The starting design is a 63-residue minibinder that lays its second strand alongside a strand of its target, a MaoC-like domain-containing protein.

Target: MYFEDIKVGDRIEIPETRVDPQEMLEFSKKYNGALMHTDEKHAAASWAGRITSSGIYTFALMWGYYAPRNFCGEHEVAGTHLEMDFKKPVFAGDVLHGYAAVTGKKERNPYNGTIYVHLEVFNQDGELVLTSDSDDIAKRRPGQA

Starting design: HRLGLSFDEFKKLASKYISLEIRRDPKNPYMYTIRIRILDDDDDDFEEGSYYFSMALLYAARE

In silico complex, binder last:
């Protein structure tokens, strides 16, 4: 959508996504090798009792559905701000679902505008595990200036 | 791919182009926030800002 066509309250549902244990572990080994995310013995002795997903991996699972289907589509210019808030641990086998919603918009210049997107992610027990707020720049319609 | 920098070294290098903050809850260590923002998204430095923004996700993943 062009900036003008995106409405506050527009919403994209993110379908149920199971946290695959092998993919979770492979991500952690490459990007976050902390023992709490990679080592079964260490995690078993920890407060969690088992290996946890790294926060960025949990985000990537849900964002990976949203990003190619984002509100801006072919008129996306760039993202300029990302805030992620990790609220609860996530484990292999968890089933996550969520949504992304347009919470605001602001004109930038004659050529583009900023869309504010809020993401919420829930586990199989309905608990909120992750929130995110982001900025995305969408093109304005040519000749509207 | 690997840049070979520590988190603090990357944060210092990138500080001209992006803001990168990680805050941890003092009571609940599994609760934390990551914030990344391009400092000047209207300028000639926007391409550098976009590059460091993308790299910041990889470095933040290590924390």
């Amino acid at each position: 959508m062009y900036f003008e066509d995106i409405k506050v309250g527009d919403r994209i549902e993110i379908p149920e996504t199971r946290v695959d244990p092998q993919e979770m572990l492979e991500f952690s080994k490459k990007y976050n090798g902390a023992l709490m995310h990679t080592d079964e013995k260490h995690a078993a002795a920890s407060w969690a009792g088992r290996i946890t997903s790294s926060g960025i991996y949990t985000f990537a699972l849900m964002w990976g559905y949203y990003a190619p289907r984002n509100f801006c589509g072919e008129h996306e210019v760039a993202g300029t701000h990302l805030e992620m808030d990790f609220k609860k641990p996530v484990f292999a086998g968890d089933v996550l679902h969520g949504y992304a919603a347009v919470t605001g918009k602001k004109e930038r210049n004659p050529y583009n505008g900023t869309i504010y997107v809020h993401l919420e992610v829930f586990n199989q027990d309905g608990e909120l595990v992750l929130t995110s707020d982001s900025d995305d720049i969408a093109k304005r319609r040519p000749g509207q200036a | 791919h690997r840049l070979g920098l520590s988190f603090d070294e990357f944060k210092k290098l990138a500080s001209k182009y992006i803001s990168l903050e990680i805050r941890r809850d003092p009571k609940n260590p599994y609760m934390y926030t990551i914030r990344i923002r391009i400092l000047d998204d209207d300028d000639d430095d926007f391409e550098e800002g976009s590059y460091y923004f993308s790299m910041a996700l990889l470095y933040a993943a290590r924390e």

Binder Y32, I34, I36 and I38 make backbone hydrogen bonds with target F86, M84, L82 and T80, respectively. At one end of this ladder, binder Y30 rests against target W47 and P89; at the other, binder R37 and D41 form salt bridges with target D135 and R108. The binder's second helix lies alongside, bringing its A61 against target I56. All structures and binding outcomes here are computed from modelled interfaces, not measured.

The first design, R to S at position 35 with E to F at position 63, is predicted to be a stronger binder. S35 gives up a salt bridge to target E83, F63 only grazes target N32 as the glutamate did, and the backbone of binder R62 gains a hydrogen bond to that asparagine. Neither mutation can be credited alone, and both enter the incumbent, the best design so far.

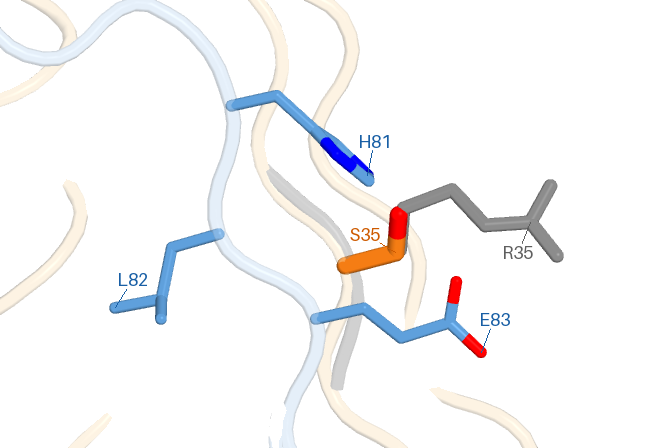
R to S at position 35, with the old side chain gray, the new one orange and target H81, L82 and E83 blue. The close-ups each come from a single predicted structure, whose polar contacts are dashed; a bond that most other predictions lack is treated as absent in the text.

Following I to A at position 34 and A to F at position 60, the target is expected to be bound less well than by the incumbent. A34 keeps its backbone pairing but loses the packing against target I56, M84 and F86. F60 reaches I56 and M84 from the helix, apparently without making up the difference.

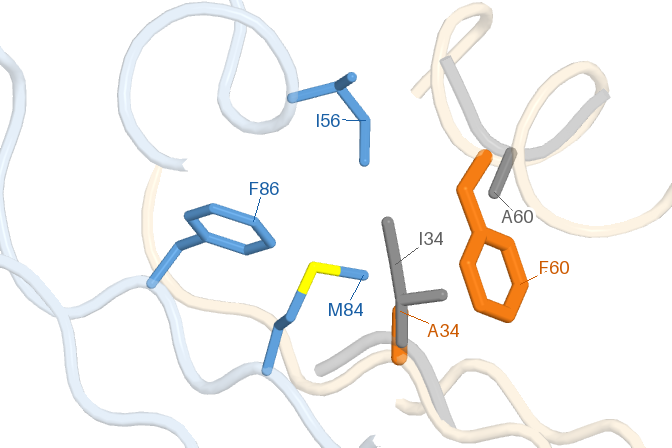
I to A at position 34 and A to F at position 60, by target I56, M84 and F86.

D to E at position 41 with R to H at position 62 appears detrimental to predicted binding. The longer acid trades a backbone bond to target R108 for a salt bridge but also approaches target D135, where repulsion may outweigh any gain. H62 preserves the backbone bond to target N32.

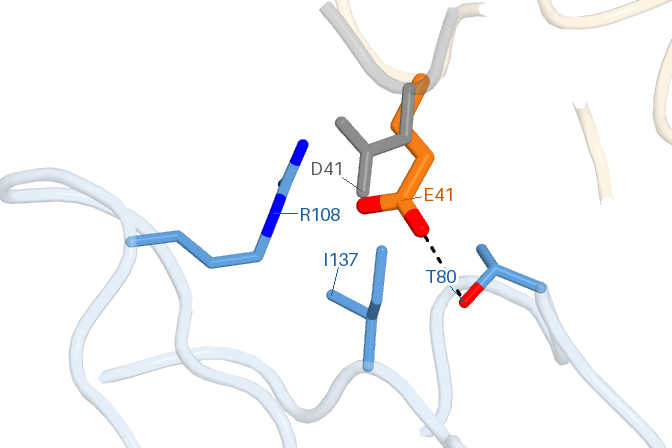
D to E at position 41, by target T80, R108 and I137.

Together, M to E at position 31 and I to V at position 34 improve the computed affinity. E31 still lies against target K87, whose positive charge may suit an acid. V34 keeps its pairing and packing with target M84, though it no longer reaches I56 or F86. Both mutations are carried forward.

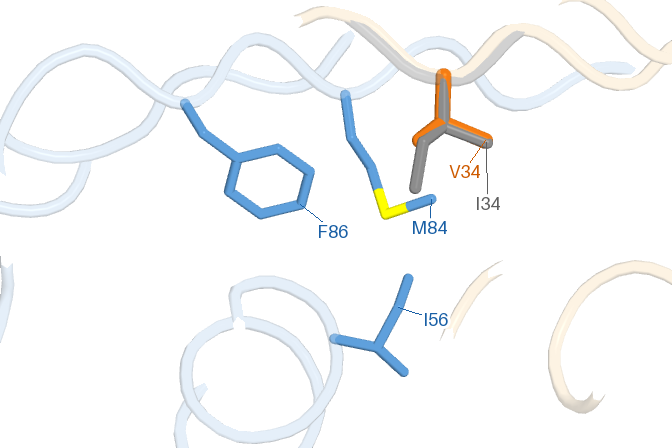
I to V at position 34, by target I56, M84 and F86.

Introducing I to F at position 36, R to S at position 37 and A to H at position 61 sharply decreases predicted affinity. The binder cannot be placed reliably, so the new contacts are unknown. Serine cannot reproduce the salt bridge to target D135, and histidine may crowd target F27 and I56, where alanine fits.

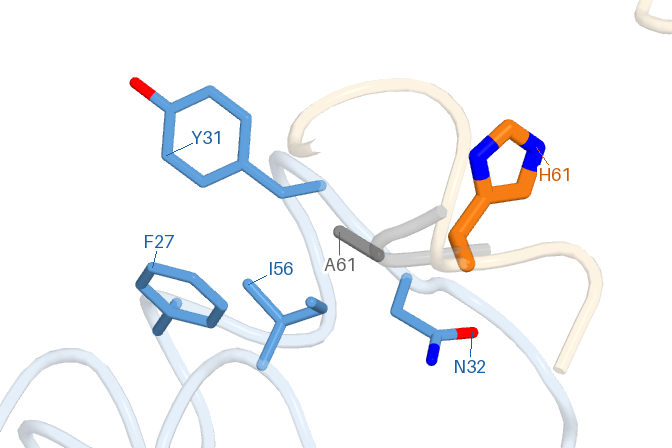
A to H at position 61, by target F27, Y31, N32 and I56.

The design with I to S at position 36, R to Y at position 37 and F to L at position 63 is classed as much weaker in the prediction. Again no trustworthy pose emerges. Altering I36, which pairs with target L82, along with R37, which holds target H81 and D135, plausibly unsettles the strand.

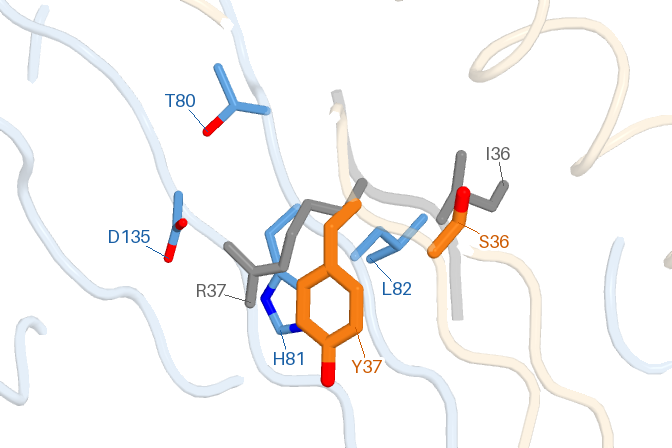
R to Y at position 37 and I to S at position 36, by target H81, L82 and D135.

Y to E at position 32, D to V at position 41 and R to Q at position 62 leave a far weaker predicted binder. E32 stays paired with target F86 but lacks tyrosine's hydrogen bond to the target G55 backbone. V41 drops the bond to target R108, and binder D44 lets go of target R108, N109 and N112, so both ends of the interface seem to suffer.

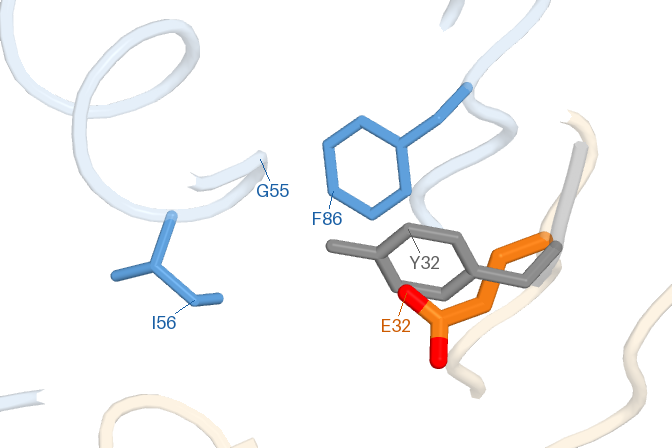
Y to E at position 32, by target G55, I56 and F86.

After I to P at position 36 and I to E at position 38, binding is expected to be far poorer than the incumbent's. There is no dependable model of this complex. Both isoleucines belong to the ladder, opposite target L82 and T80, and proline, lacking an amide hydrogen, probably interrupts it.

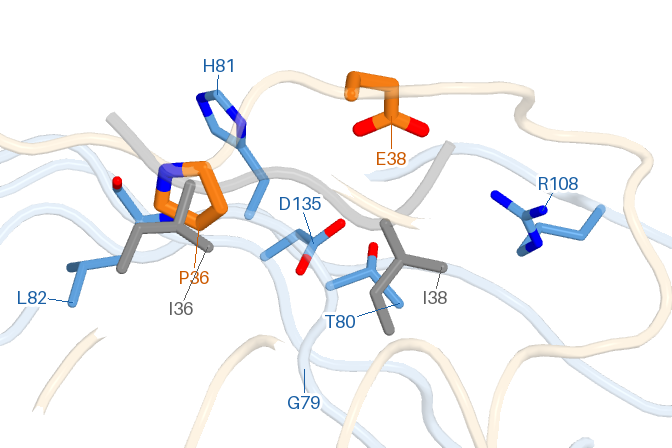
I to P at position 36 and I to E at position 38, by target T80, H81 and L82.

Y to D at position 32 with D to N at position 41 looks highly detrimental to modelled binding. N41 retains the backbone bond to target R108. D32 keeps its strand pairing but neither reaches target G55 nor packs against F86, making it the likelier cause.

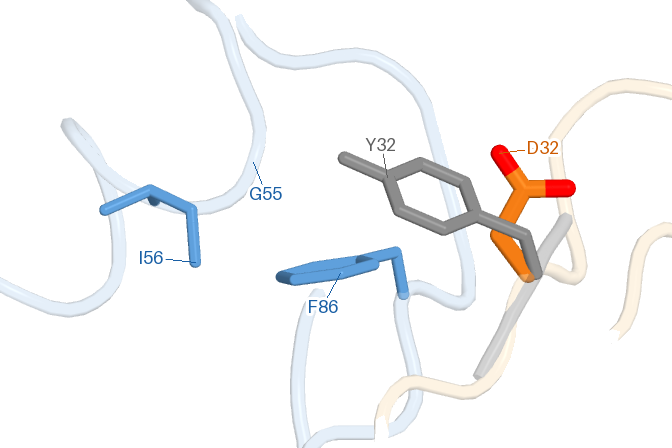
Y to D at position 32, by target G55, I56 and F86.

With R to A at position 37 and D to S at position 41, predicted affinity is badly compromised. A37 still touches target H81, but the hydrogen bond there and the salt bridge to target D135 are gone. Binder S41 and D44 also disengage from target R108, suggesting that this polar network matters as a whole.

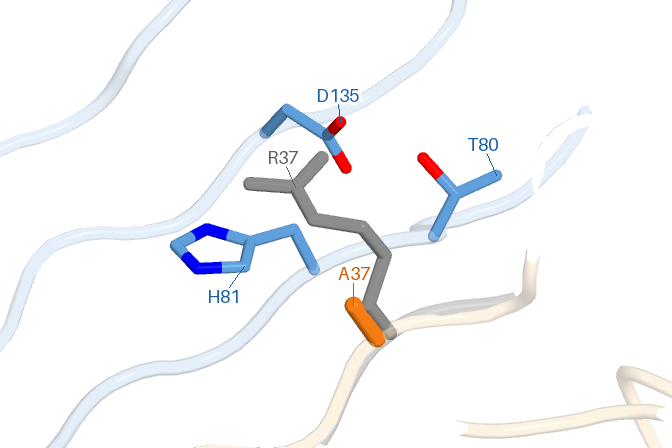
R to A at position 37, by target T80, H81 and D135.

Introducing L to F at position 57 and A to T at position 60 greatly lowers computed affinity. F57 gains packing against target I56, F59, L82 and M84, yet T60 slips off I56, and binder L58 and R62 lose target Y31 and N32. The added bulk may be propping the helix away.

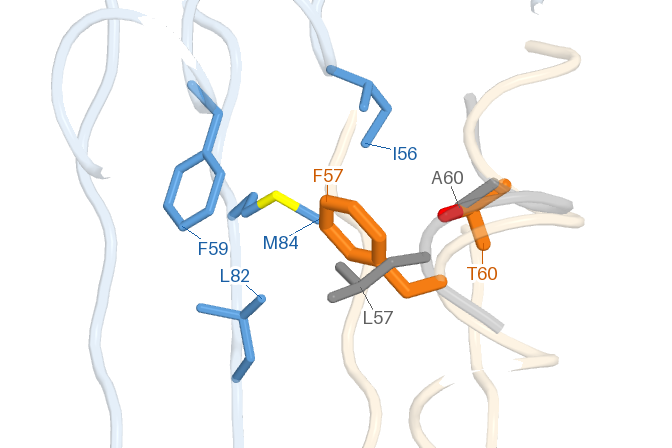
L to F at position 57 and A to T at position 60, by target I56, F59, L82 and M84.

P to L at position 29 with E to D at position 31 is predicted to be affinity-reducing. Leucine loses proline's contact with target W47. The shorter acid no longer lies against target K87 and sits near target D85, which probably repels it.

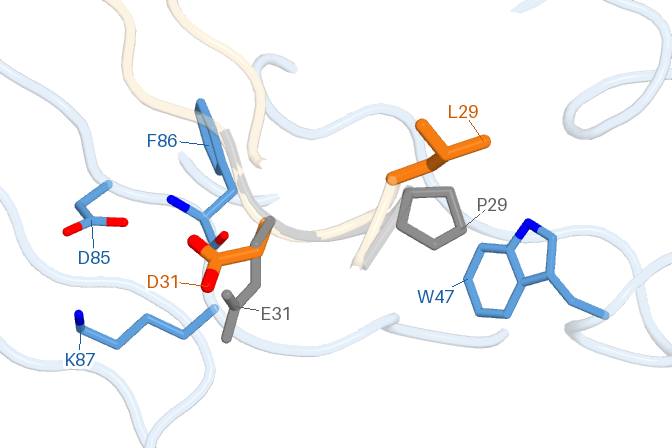
P to L at position 29 and E to D at position 31, by target W47, D85 and K87.

V to E at position 34 and A to G at position 60 leave a binder that is predicted to be far weaker. Its pose is too uncertain to read. In the incumbent these side chains rest on target M84 and I56, a nonpolar patch unlikely to welcome a charge, and glycine may also loosen the helix.

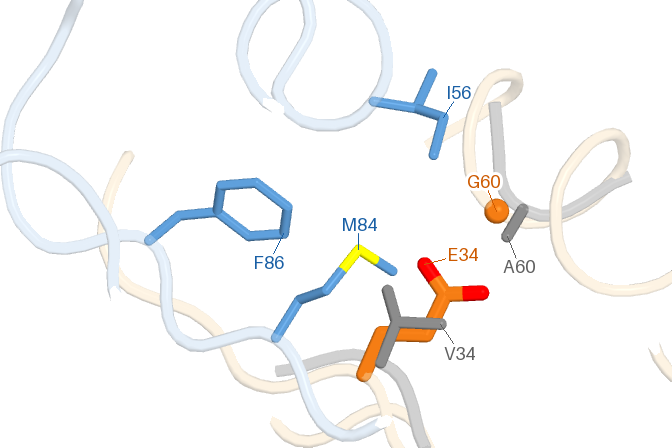
V to E at position 34 and A to G at position 60, by target I56, M84 and F86.

Following Y to M at position 30, D to N at position 41 and F to L at position 46, modelled binding is worse than the incumbent's. M30 keeps target W47 and P89 but loses K87 and K88, while L46 keeps target I137 but loses V77, A78 and T80. N41 holds its backbone bond, although binder D44 loses its salt bridge. The broad aromatic rings seem to cover these surfaces better.

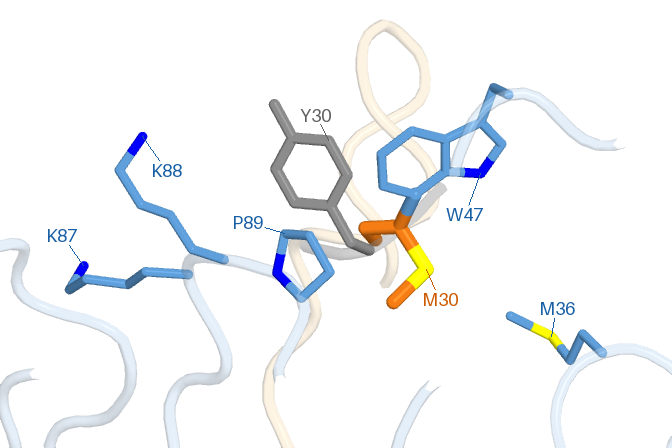
Y to M at position 30, by target W47, K87, K88 and P89.

L to F at position 58 with R to L at position 62 appears very harmful to computed binding. F58 still rests on target Y31, but L62 loses the backbone bond to target N32, and binder A61 comes off target F27. The helix may sit less well, though these modest changes hardly explain so large a drop.

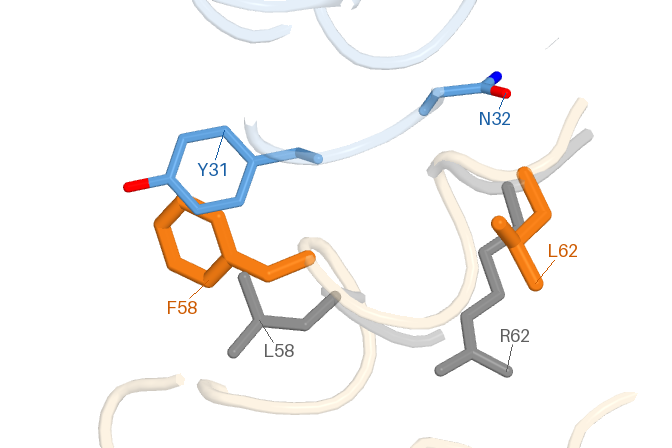
R to L at position 62 and L to F at position 58, by target Y31 and N32.

Introduced together, H to S at position 1, R to P at position 2 and R to Q at position 62 give an improved predicted affinity. Neither S1 nor P2 has a lasting contact with the target, and Q62 only brushes target Y31 and N32, without the earlier backbone bond. The contacts do not account for the gain. All three mutations enter the incumbent.

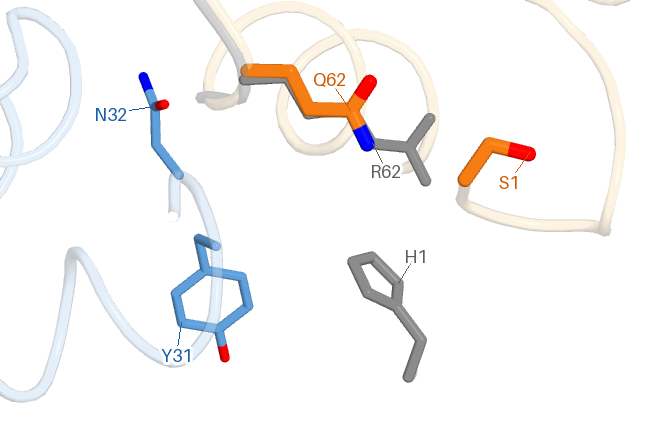
R to Q at position 62 and H to S at position 1, with target Y31 and N32.

Introducing Y to E at position 32 and D to E at position 42 decreases computed affinity. Either acid at position 42 merely grazes target R108. E32 again lacks the hydrogen bond to target G55, and binder L58 and A60 lose target Y31 and I56, so the missing tyrosine is the more plausible cause.

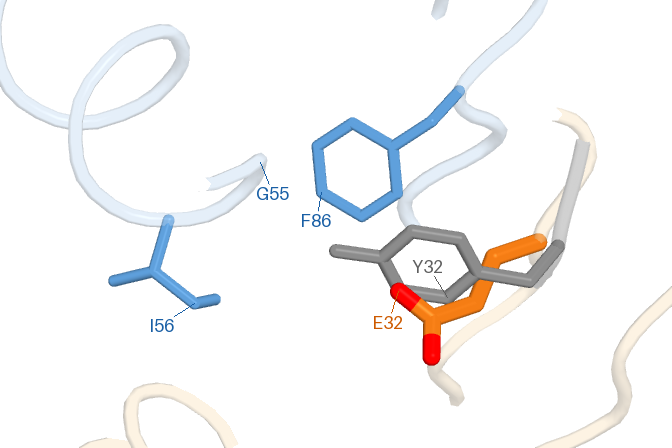
Y to E at position 32, by target G55, I56 and F86.

The design with R to K at position 23, N to K at position 28 and D to V at position 41 is predicted to be affinity-reducing. Positions 23 and 28 have no settled target contact before or after. V41 loses its bond to target R108, and binder D44 again releases target R108, N109 and N112, suggesting that D41 helps hold this loop in place.

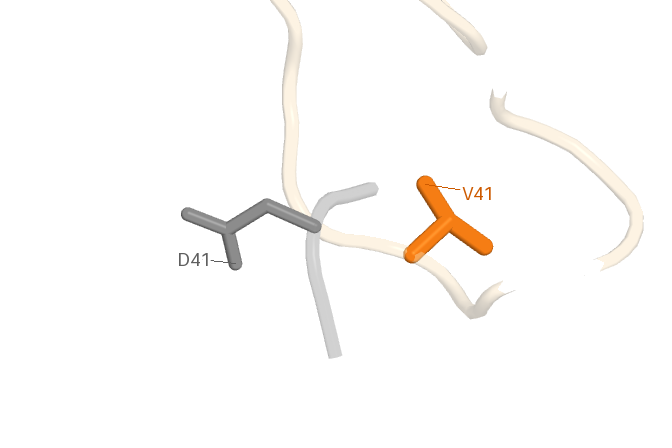
D to V at position 41, with the old binder laid onto the new pose and no target residue near enough to draw.

K to E at position 12 and Y to L at position 32 leave a weaker predicted binder. Position 12, in the first helix, does not engage the target. L32 pairs with and packs against target F86 but cannot hydrogen-bond to G55, and binder D44 loses its partners too. Nonpolar bulk alone seems not to replace tyrosine.

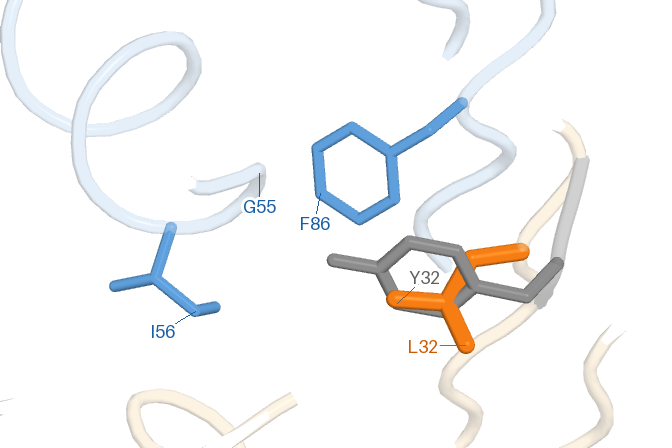
Y to L at position 32, by target G55, I56 and F86.

The best design overall is the incumbent carrying S1, P2, E31, V34, S35, Q62 and F63. It is predicted to bind far better than the starting design, with a confidently modelled interface.

Final design: SPLGLSFDEFKKLASKYISLEIRRDPKNPYEYTVSIRILDDDDDDFEEGSYYFSMALLYAAQF

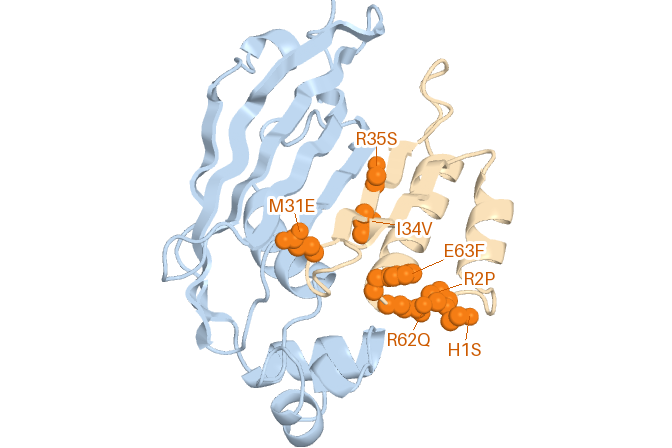
The final complex, with the target pale blue, the binder pale orange and the side chains that differ from the start as orange spheres.

Against this target, the predictions favor an unbroken binder strand whose positions 32, 34, 36 and 38 pair with target F86, M84, L82 and T80. They prefer tyrosine at 32, which also bonds to target G55, branched nonpolar side chains at the other three, and arginine at 37 for target H81 and D135. Before the strand, they favor P29 and an aromatic Y30 against target W47, with glutamate at 31 long enough to reach target K87. After it, aspartates at 41 and 44 engage target R108, and an aromatic F46 covers target V77, A78, T80 and I137. In the helix, the best model has F53 against the target strand, L58 on target Y31, and small alanines at 60 and 61 on target I56.

The predictions disfavor proline or acids at the strand's paired positions, replacing R37 or D41, and extra bulk on the helix face. Because every design changed several residues at once, these preferences for single positions remain inferences.